The binder covered a mostly helical surface of RuvC, the bacterial enzyme that cleaves Holliday junctions. This surface combined nonpolar side chains, a loop with a tyrosine between glycines, and a short stretch of strand bearing a glutamate.

Target sequence: MDEVPTDLRVLGIDPGSAVTGYGIVVLRGQELTALEYGAWRLDVRLPLEERLRQLYEAIVALVAGYRPQEVAIEDFYVGHARAAVTIGQVRAMALLAAAQAGLPVSLYRPLEVKQAVVGYGLGDKAQVQEMVRALLRLETAPQPPDAADALAVAICHALKRMAQQALRRASGGRP

Starting minibinder, 81 residues: MTVLLRWFETNYKFFDKFKGKGTEEIKYNFKLFLAAFDEEEFKKAVKDLKERFEKKATEENKKIFDKFIKLLEEAYEEILQ

Backbone model:
């Protein structure tokens, strides 16, 4: 992922054991806009393999419909053992969907996402939601909160891509 | 408004809540965002922020605002090094 396209569409995924957030951000020059966002709640009445299949199909449909060019996924390492396993399974569905579509994937730790978006490493959820709203020029903070978290992941990736492009210009534009 | 000016204003809104935090940690986090913007863009956004602030300035909030600006400028100087 060495060059930034003129209009870069980034899909952000916030894997969760019950609710998975998604958000698509478009980077045009240095401006960010939200193209689509929301969340998927897994139907707990279904066996795990059917919940994962439904999630995978939802991600595939989203990718087919909005054609993001790069995928950013929040990477979770710690927590309750059972929840960590489930989150890992959800993340695997996003990884598989991206791989099937031939899309590059970047993983970001929760602290990396927060630090890129907020400017204060200890910012709370309300600040993250307001930064997402303000950076994307939305009238209200995205709902549900899982969608705001996923948009934050996409913004984090877009900012890193923007910074990479700025460094390349400063060093003479080498790939 | 540019994305940079929106980031400045929104972070300033929360700055008073965090004014007791260590300045080096704040500058480090500012640098993560600011690295995406060149010096001309930074200077214009600071100028625009100052102009927008002047409309609401009081003696009390001016000290907080000046500290916020100082931290932004110090963070950007560190990027240029």
């Amino acid at each position: 992922m060495d060059e930034v396209p003129t209009d870069l569409r980034v899909l952000g995924i916030d894997p969760g054991s019950a609710v998975t957030g998604y958000g698509i951000v478009v980077l045009r020059g240095q401006e960010l806009t939200a193209l689509e966002y929301g969340a998927w709640r897994l139907d707990v009445r279904l066996p795990l393999e059917e919940r994962l299949r439904q999630l995978y199909e939802a991600i595939v449909a989203l990718v087919a419909g909005y054609r993001p060019q790069e995928v950013a996924i929040e990477d979770f390492y710690v927590g309750h053992a059972r929840a960590a396993v489930t989150i890992g399974q959800v993340r695997a569905m996003a990884l598989l969907a991206a791989a099937q579509a031939g899309l590059p994937v970047s993983l970001y730790r929760p602290l990396e996402v927060k630090q890129a978006v907020v400017g204060y490493g200890l910012g709370d959820k309300a600040q993250v939601q307001e930064m997402v709203r303000a950076l994307l020029r939305l009238e209200t903070a995205p709902q549900p909160p899982d969608a705001a978290d996923a948009l934050a992941v996409a913004i984090c990736h877009a900012l890193k891509r923007m910074a990479q492009q700025a460094l390349r210009r400063a060093s003479g534009g080498r790939p | 408004m540019t994305v940079l000016l929106r980031w400045f204003e929104t972070n300033y809104k929360f700055f008073d809540k965090f004014k007791g935090k260590g300045t080096e940690e704040i500058k480090y986090n500012f640098k993560l965002f600011l690295a995406a913007f060149d010096e001309e863009e930074f200077k214009k956004a600071v100028k625009d922020l100052k102009e927008r602030f002047e409309k609401k300035a009081t003696e009390e909030n001016k000290k907080i605002f000046d500290k916020f600006i100082k931290l932004l400028e110090e963070a950007y100087e560190e990027i240029l090094q």

The binder's first helix ran from target E31 past L135 and M131 to Y120, and its second reached from the Y120 loop toward target L159 and M162. All structures and mutation effects described here were computed, not measured in experiments.

## Candidate 1: positions 3 and 41

V to H at position 3, with E to L at position 41, came out far behind the start in the prediction. Histidine lay against target E31, L32 and L135 but lacked valine's backbone hydrogen bond to E31, and binder R6 lost its salt bridge to that glutamate. In the third helix, leucine gave up a hydrogen bond to target Q30. Either mutation could have been responsible, and neither was kept.

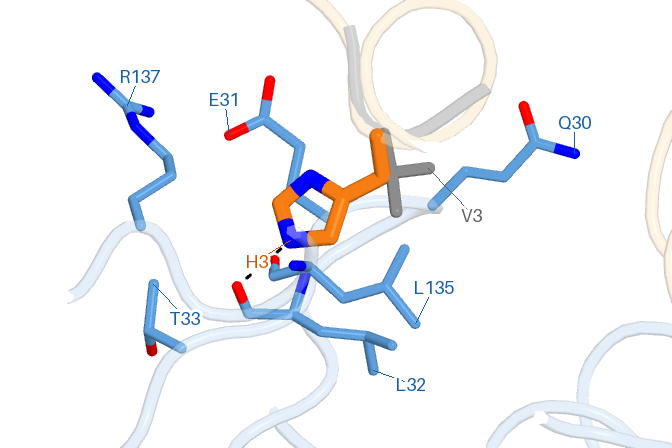
V to H at position 3 near target E31, L32 and L135, with the old side chain gray, the new one orange and target residues blue. These views use one predicted model apiece and draw its polar contacts as dashes; the description keeps to bonds found in a majority of the models.

## Candidate 2: position 11

With N to P at position 11, predicted affinity decreased sharply. Asparagine had hydrogen-bonded to target Y120 and Q127, whereas the variant could not be placed reliably. Proline lacks a backbone amide hydrogen and may have distorted the first helix.

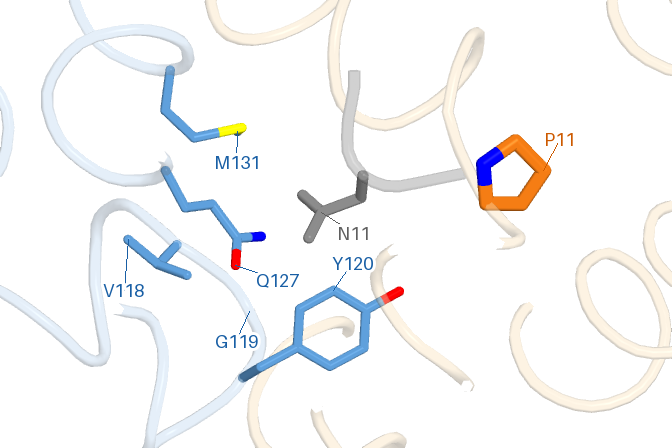
N to P at position 11, laid onto the earlier pose, near target Y120, Q127 and M131.

## Candidate 3: position 3

V to L at position 3 was predicted to boost binding. Leucine preserved the backbone hydrogen bond to target E31 and added contact with L32, L135 and M162. Its longer side chain probably reached a nonpolar patch that valine left uncovered. This became the best design so far.

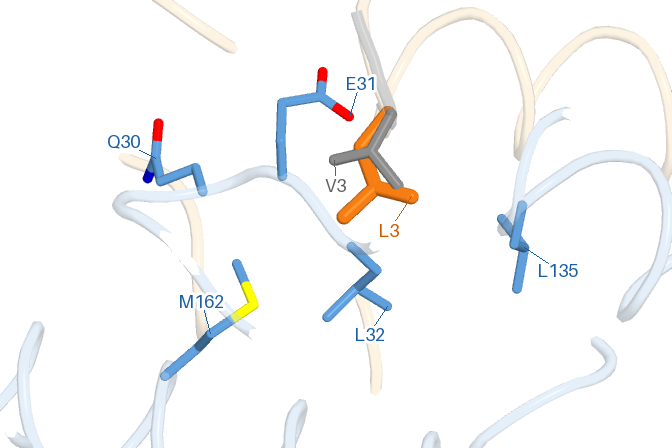
V to L at position 3, with target E31, L32, L135 and M162.

## Candidate 4: positions 3 and 15

L to Q at position 3 and F to Y at position 15 made the design much less likely to bind, by the model. Glutamine hydrogen-bonded to the backbone of target L32 and L135 but lost M162, while tyrosine met target Y120 as phenylalanine had. Burying an amide in a nonpolar patch may have cost more than the new bonds repaid, though its effect was not isolated.

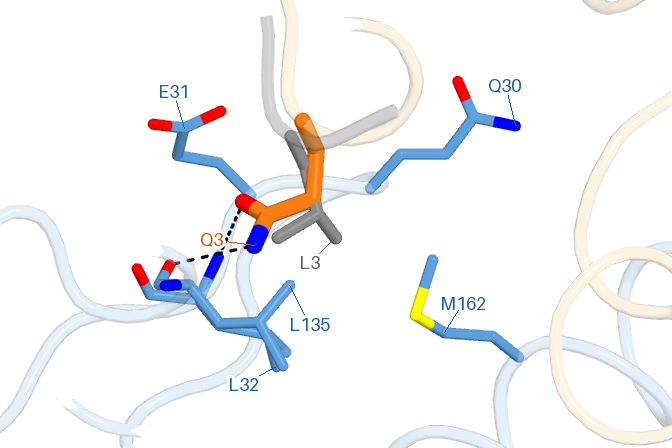
L to Q at position 3 beside target L32, L135 and M162.

## Candidate 5: positions 3 and 33

L to V at position 3, paired with F to A at position 33, fell far behind in the prediction. No dependable pose emerged. Valine had been compatible with a pose in the starting design, which cast suspicion on the alanine: it removed a large ring that had rested against target L159.

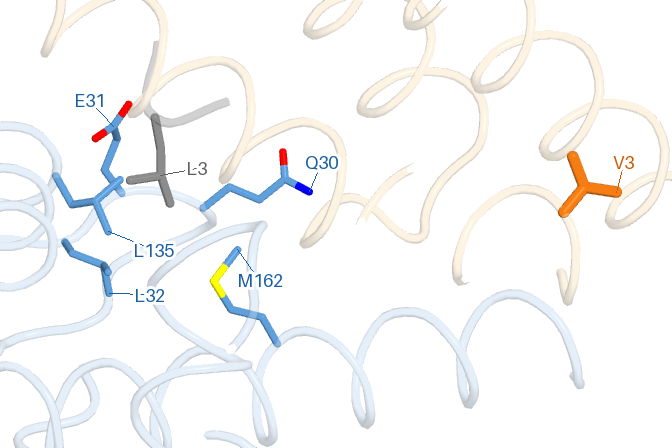
L to V at position 3, overlaid on the earlier pose, near target L32, L135 and M162.

## Candidate 6: positions 29 and 46

Predicted affinity decreased with N to D at position 29 and V to L at position 46. Aspartate kept the hydrogen bond to target Q115 and added one to the G121 backbone, but binder N11 lost its backbone bond to target Y120, and binder K17 its salt bridge to target D124. Position 46 had no lasting target contact either way, so any effect there was presumably indirect.

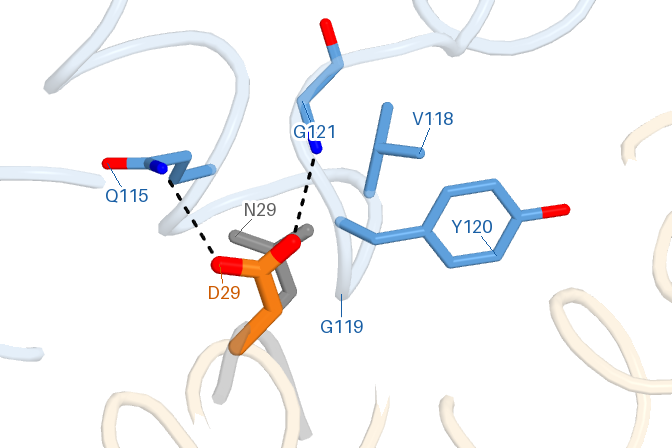
N to D at position 29, with target Q115, G119, Y120 and G121.

## Candidate 7: position 37

F to P at position 37 was predicted to diminish binding greatly. From a binder loop, phenylalanine had leaned against target Q30 and M162, and the variant's placement was uncertain. Both the missing ring and proline's restricted backbone were plausible causes.

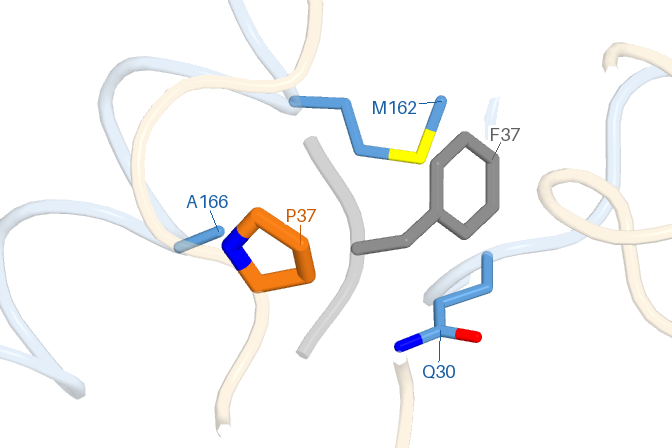
F to P at position 37, superimposed on the earlier pose, near target Q30 and M162.

## Candidate 8: positions 6 and 15

R to N at position 6 with F to W at position 15 came out behind the best design so far in the prediction. Arginine had formed a salt bridge with target E31 and hydrogen bonds to the backbone of A134 and L135. The short, neutral asparagine made none of these, a likely cost, although tryptophan, still against target Y120, could also have mattered.

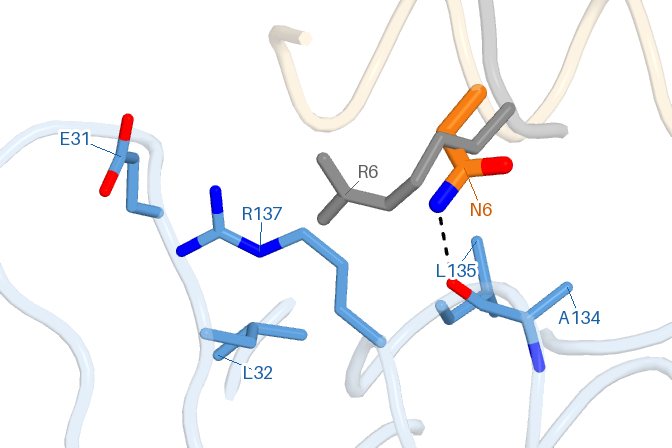
R to N at position 6 near target E31, A134, L135 and R137.

## Candidate 9: positions 6 and 15

R to Q at position 6 and F to H at position 15 brought a large decrease in predicted affinity. Glutamine reached the backbone of target A134 but could not replace the salt bridge, and histidine made no steady contact with target Y120. The first helix appeared to have loosened at both sites.

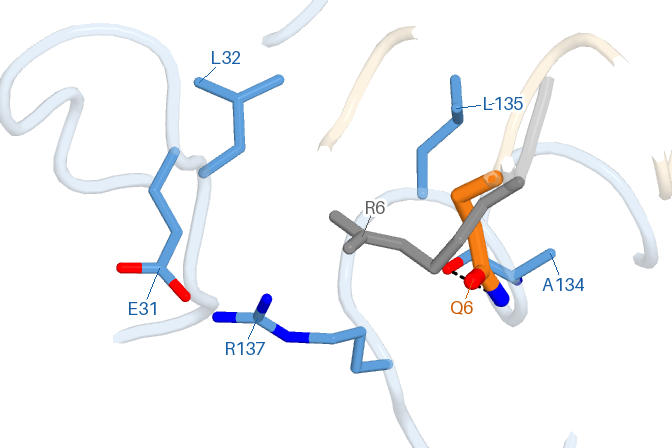
R to Q at position 6, with target E31, A134 and L135.

## Candidate 10: position 6

By the model, R to E at position 6 left the design far less likely to bind. Glutamate only grazed target A134, arginine's bonds vanished, and binder L3 lost its backbone bond to target E31. The nearby positive charge of target R137 evidently did not compensate, suggesting that pairing with E31 and reaching the target backbone mattered more.

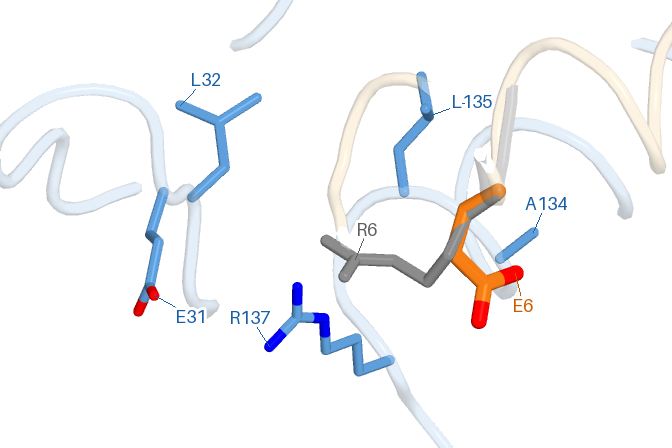
R to E at position 6 beside target E31, A134 and R137.

## Candidate 11: positions 3 and 41

Together, L to K at position 3 and E to G at position 41 were predicted to diminish binding severely. Without a trustworthy pose, only chemistry offered clues. Lysine would bring charge to the nonpolar patch, while glycine would lack the side chain for target Q30 and might destabilize the third helix.

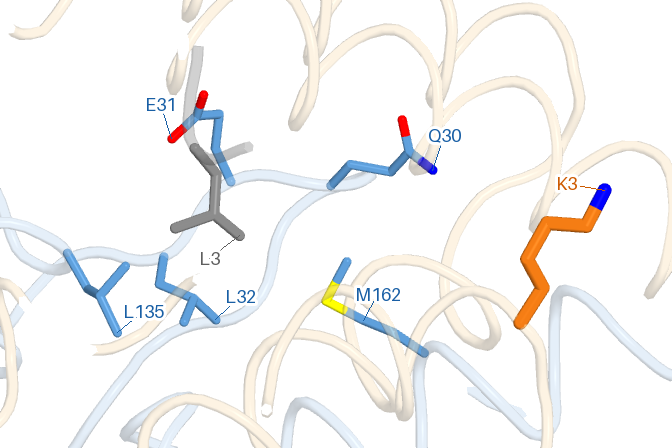
L to K at position 3, placed on the earlier pose, near target L32, L135 and M162.

## Candidate 12: positions 7 and 11

With W to Y at position 7 and N to S at position 11, predicted affinity increased. Tyrosine still covered target G119, M131 and L135 but lacked tryptophan's hydrogen bond to the V117 backbone. Serine only brushed the target loop to which asparagine had bonded.

These local losses did not explain the result. The smaller side chains may have let the binder settle differently, since its K21 gained a backbone bond to target Y120, and its Y28 and F33 met target Q115 and L135, respectively. Both mutations were carried forward alongside binder L3.

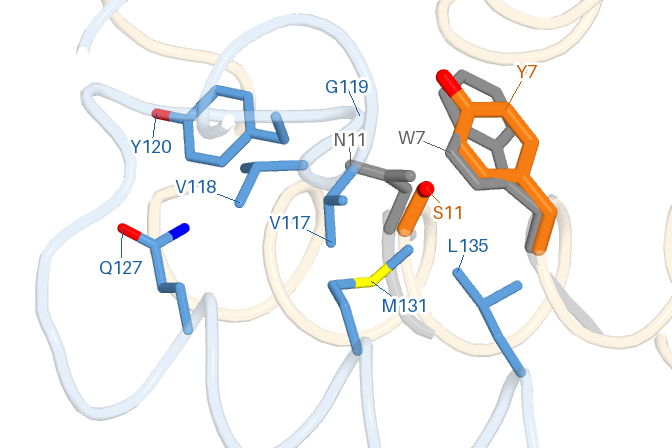
W to Y at position 7 and N to S at position 11, with target V117, G119, Y120, M131 and L135.

## Candidate 13: positions 26 and 35

I to T at position 26 and A to K at position 35 came out ahead in the prediction. Threonine stayed against target Y120 and added a hydrogen bond to the G121 backbone, while binder E25 gained contact with target L122. Lysine, like alanine, scarcely reached target A163 and A166. A small polar residue plausibly suited the loop's exposed backbone, but neither mutation was tested alone. Both joined the best design so far.

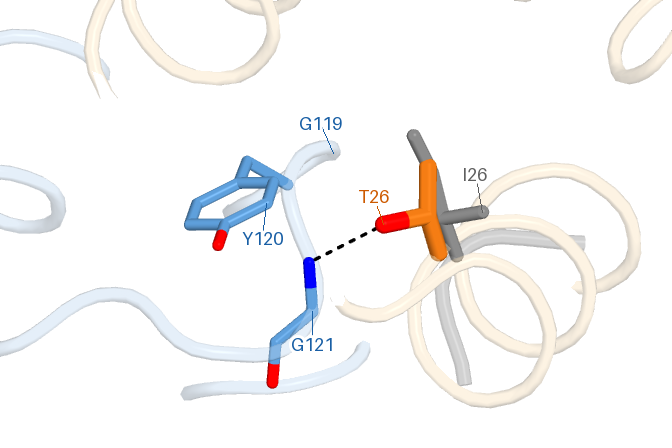
I to T at position 26 beside target G119, Y120 and G121.

## Candidate 14: positions 18 and 28

F to Y at position 18 and Y to F at position 28 left predicted affinity about level. The rings still met target Y120 and Q115, respectively, suggesting that the hydroxyl groups mattered little. The pair was not kept.

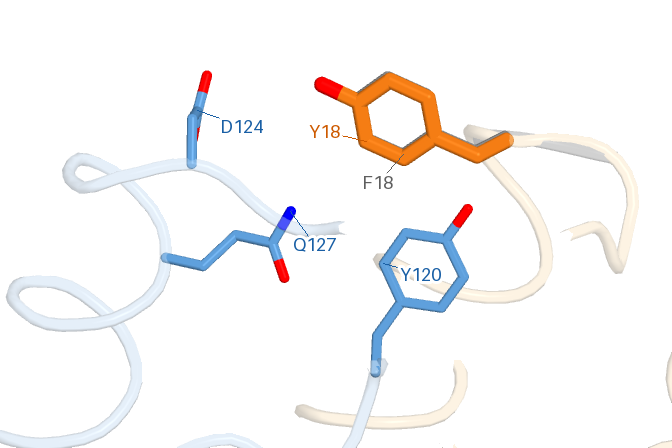
F to Y at position 18 near target Y120, D124 and Q127.

## Candidate 15: position 41

After E to D at position 41, the design was about as likely to bind as before, by the model. The shorter acid still hydrogen-bonded to target Q30, apparently serving equally well, and glutamate was retained.

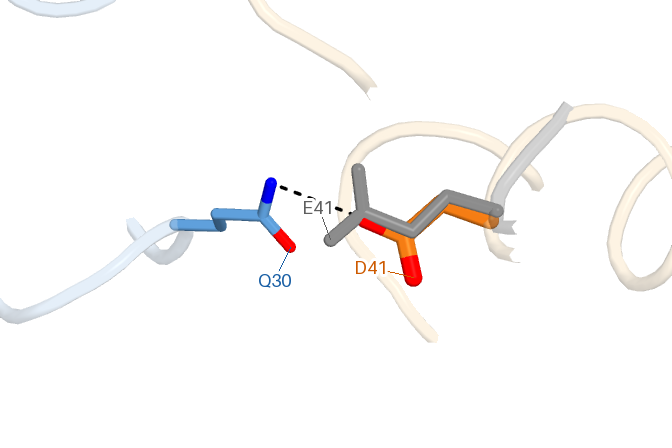
E to D at position 41, with target Q30.

## The final design and its interface

Candidate 13 was the best overall and finished far ahead of the start in the prediction, carrying the new residues L3, Y7, S11, T26 and K35.

Final sequence: MTLLLRYFETSYKFFDKFKGKGTEETKYNFKLFLKAFDEEEFKKAVKDLKERFEKKATEENKKIFDKFIKLLEEAYEEILQ

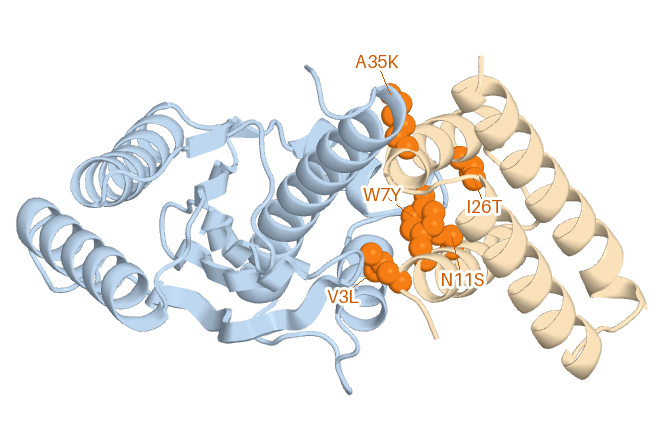
The final complex, with the target pale blue, the binder pale orange and side chains that differ from the start as orange spheres.

The predictions favored leucine at binder position 3, against target L32, L135 and M162, and a long, positive arginine at 6, reaching target E31 and the backbone of A134 and L135. Around the target's Y120 loop, they favored tyrosine at 7 paired with serine at 11, and threonine at 26, tested only with lysine at 35. Aromatic rings at binder positions 14, 15 and 18 gathered around target Y120, phenylalanines at 33 and 37 covered target L159 and M162, and either acid at 41 served target Q30.

The predictions disfavored proline at 11 or 37 and charge reversal at 6. Designs with polar or charged residues at 3, neutral amides at 6 or alanine at 33 also fell behind, though each carried a second mutation.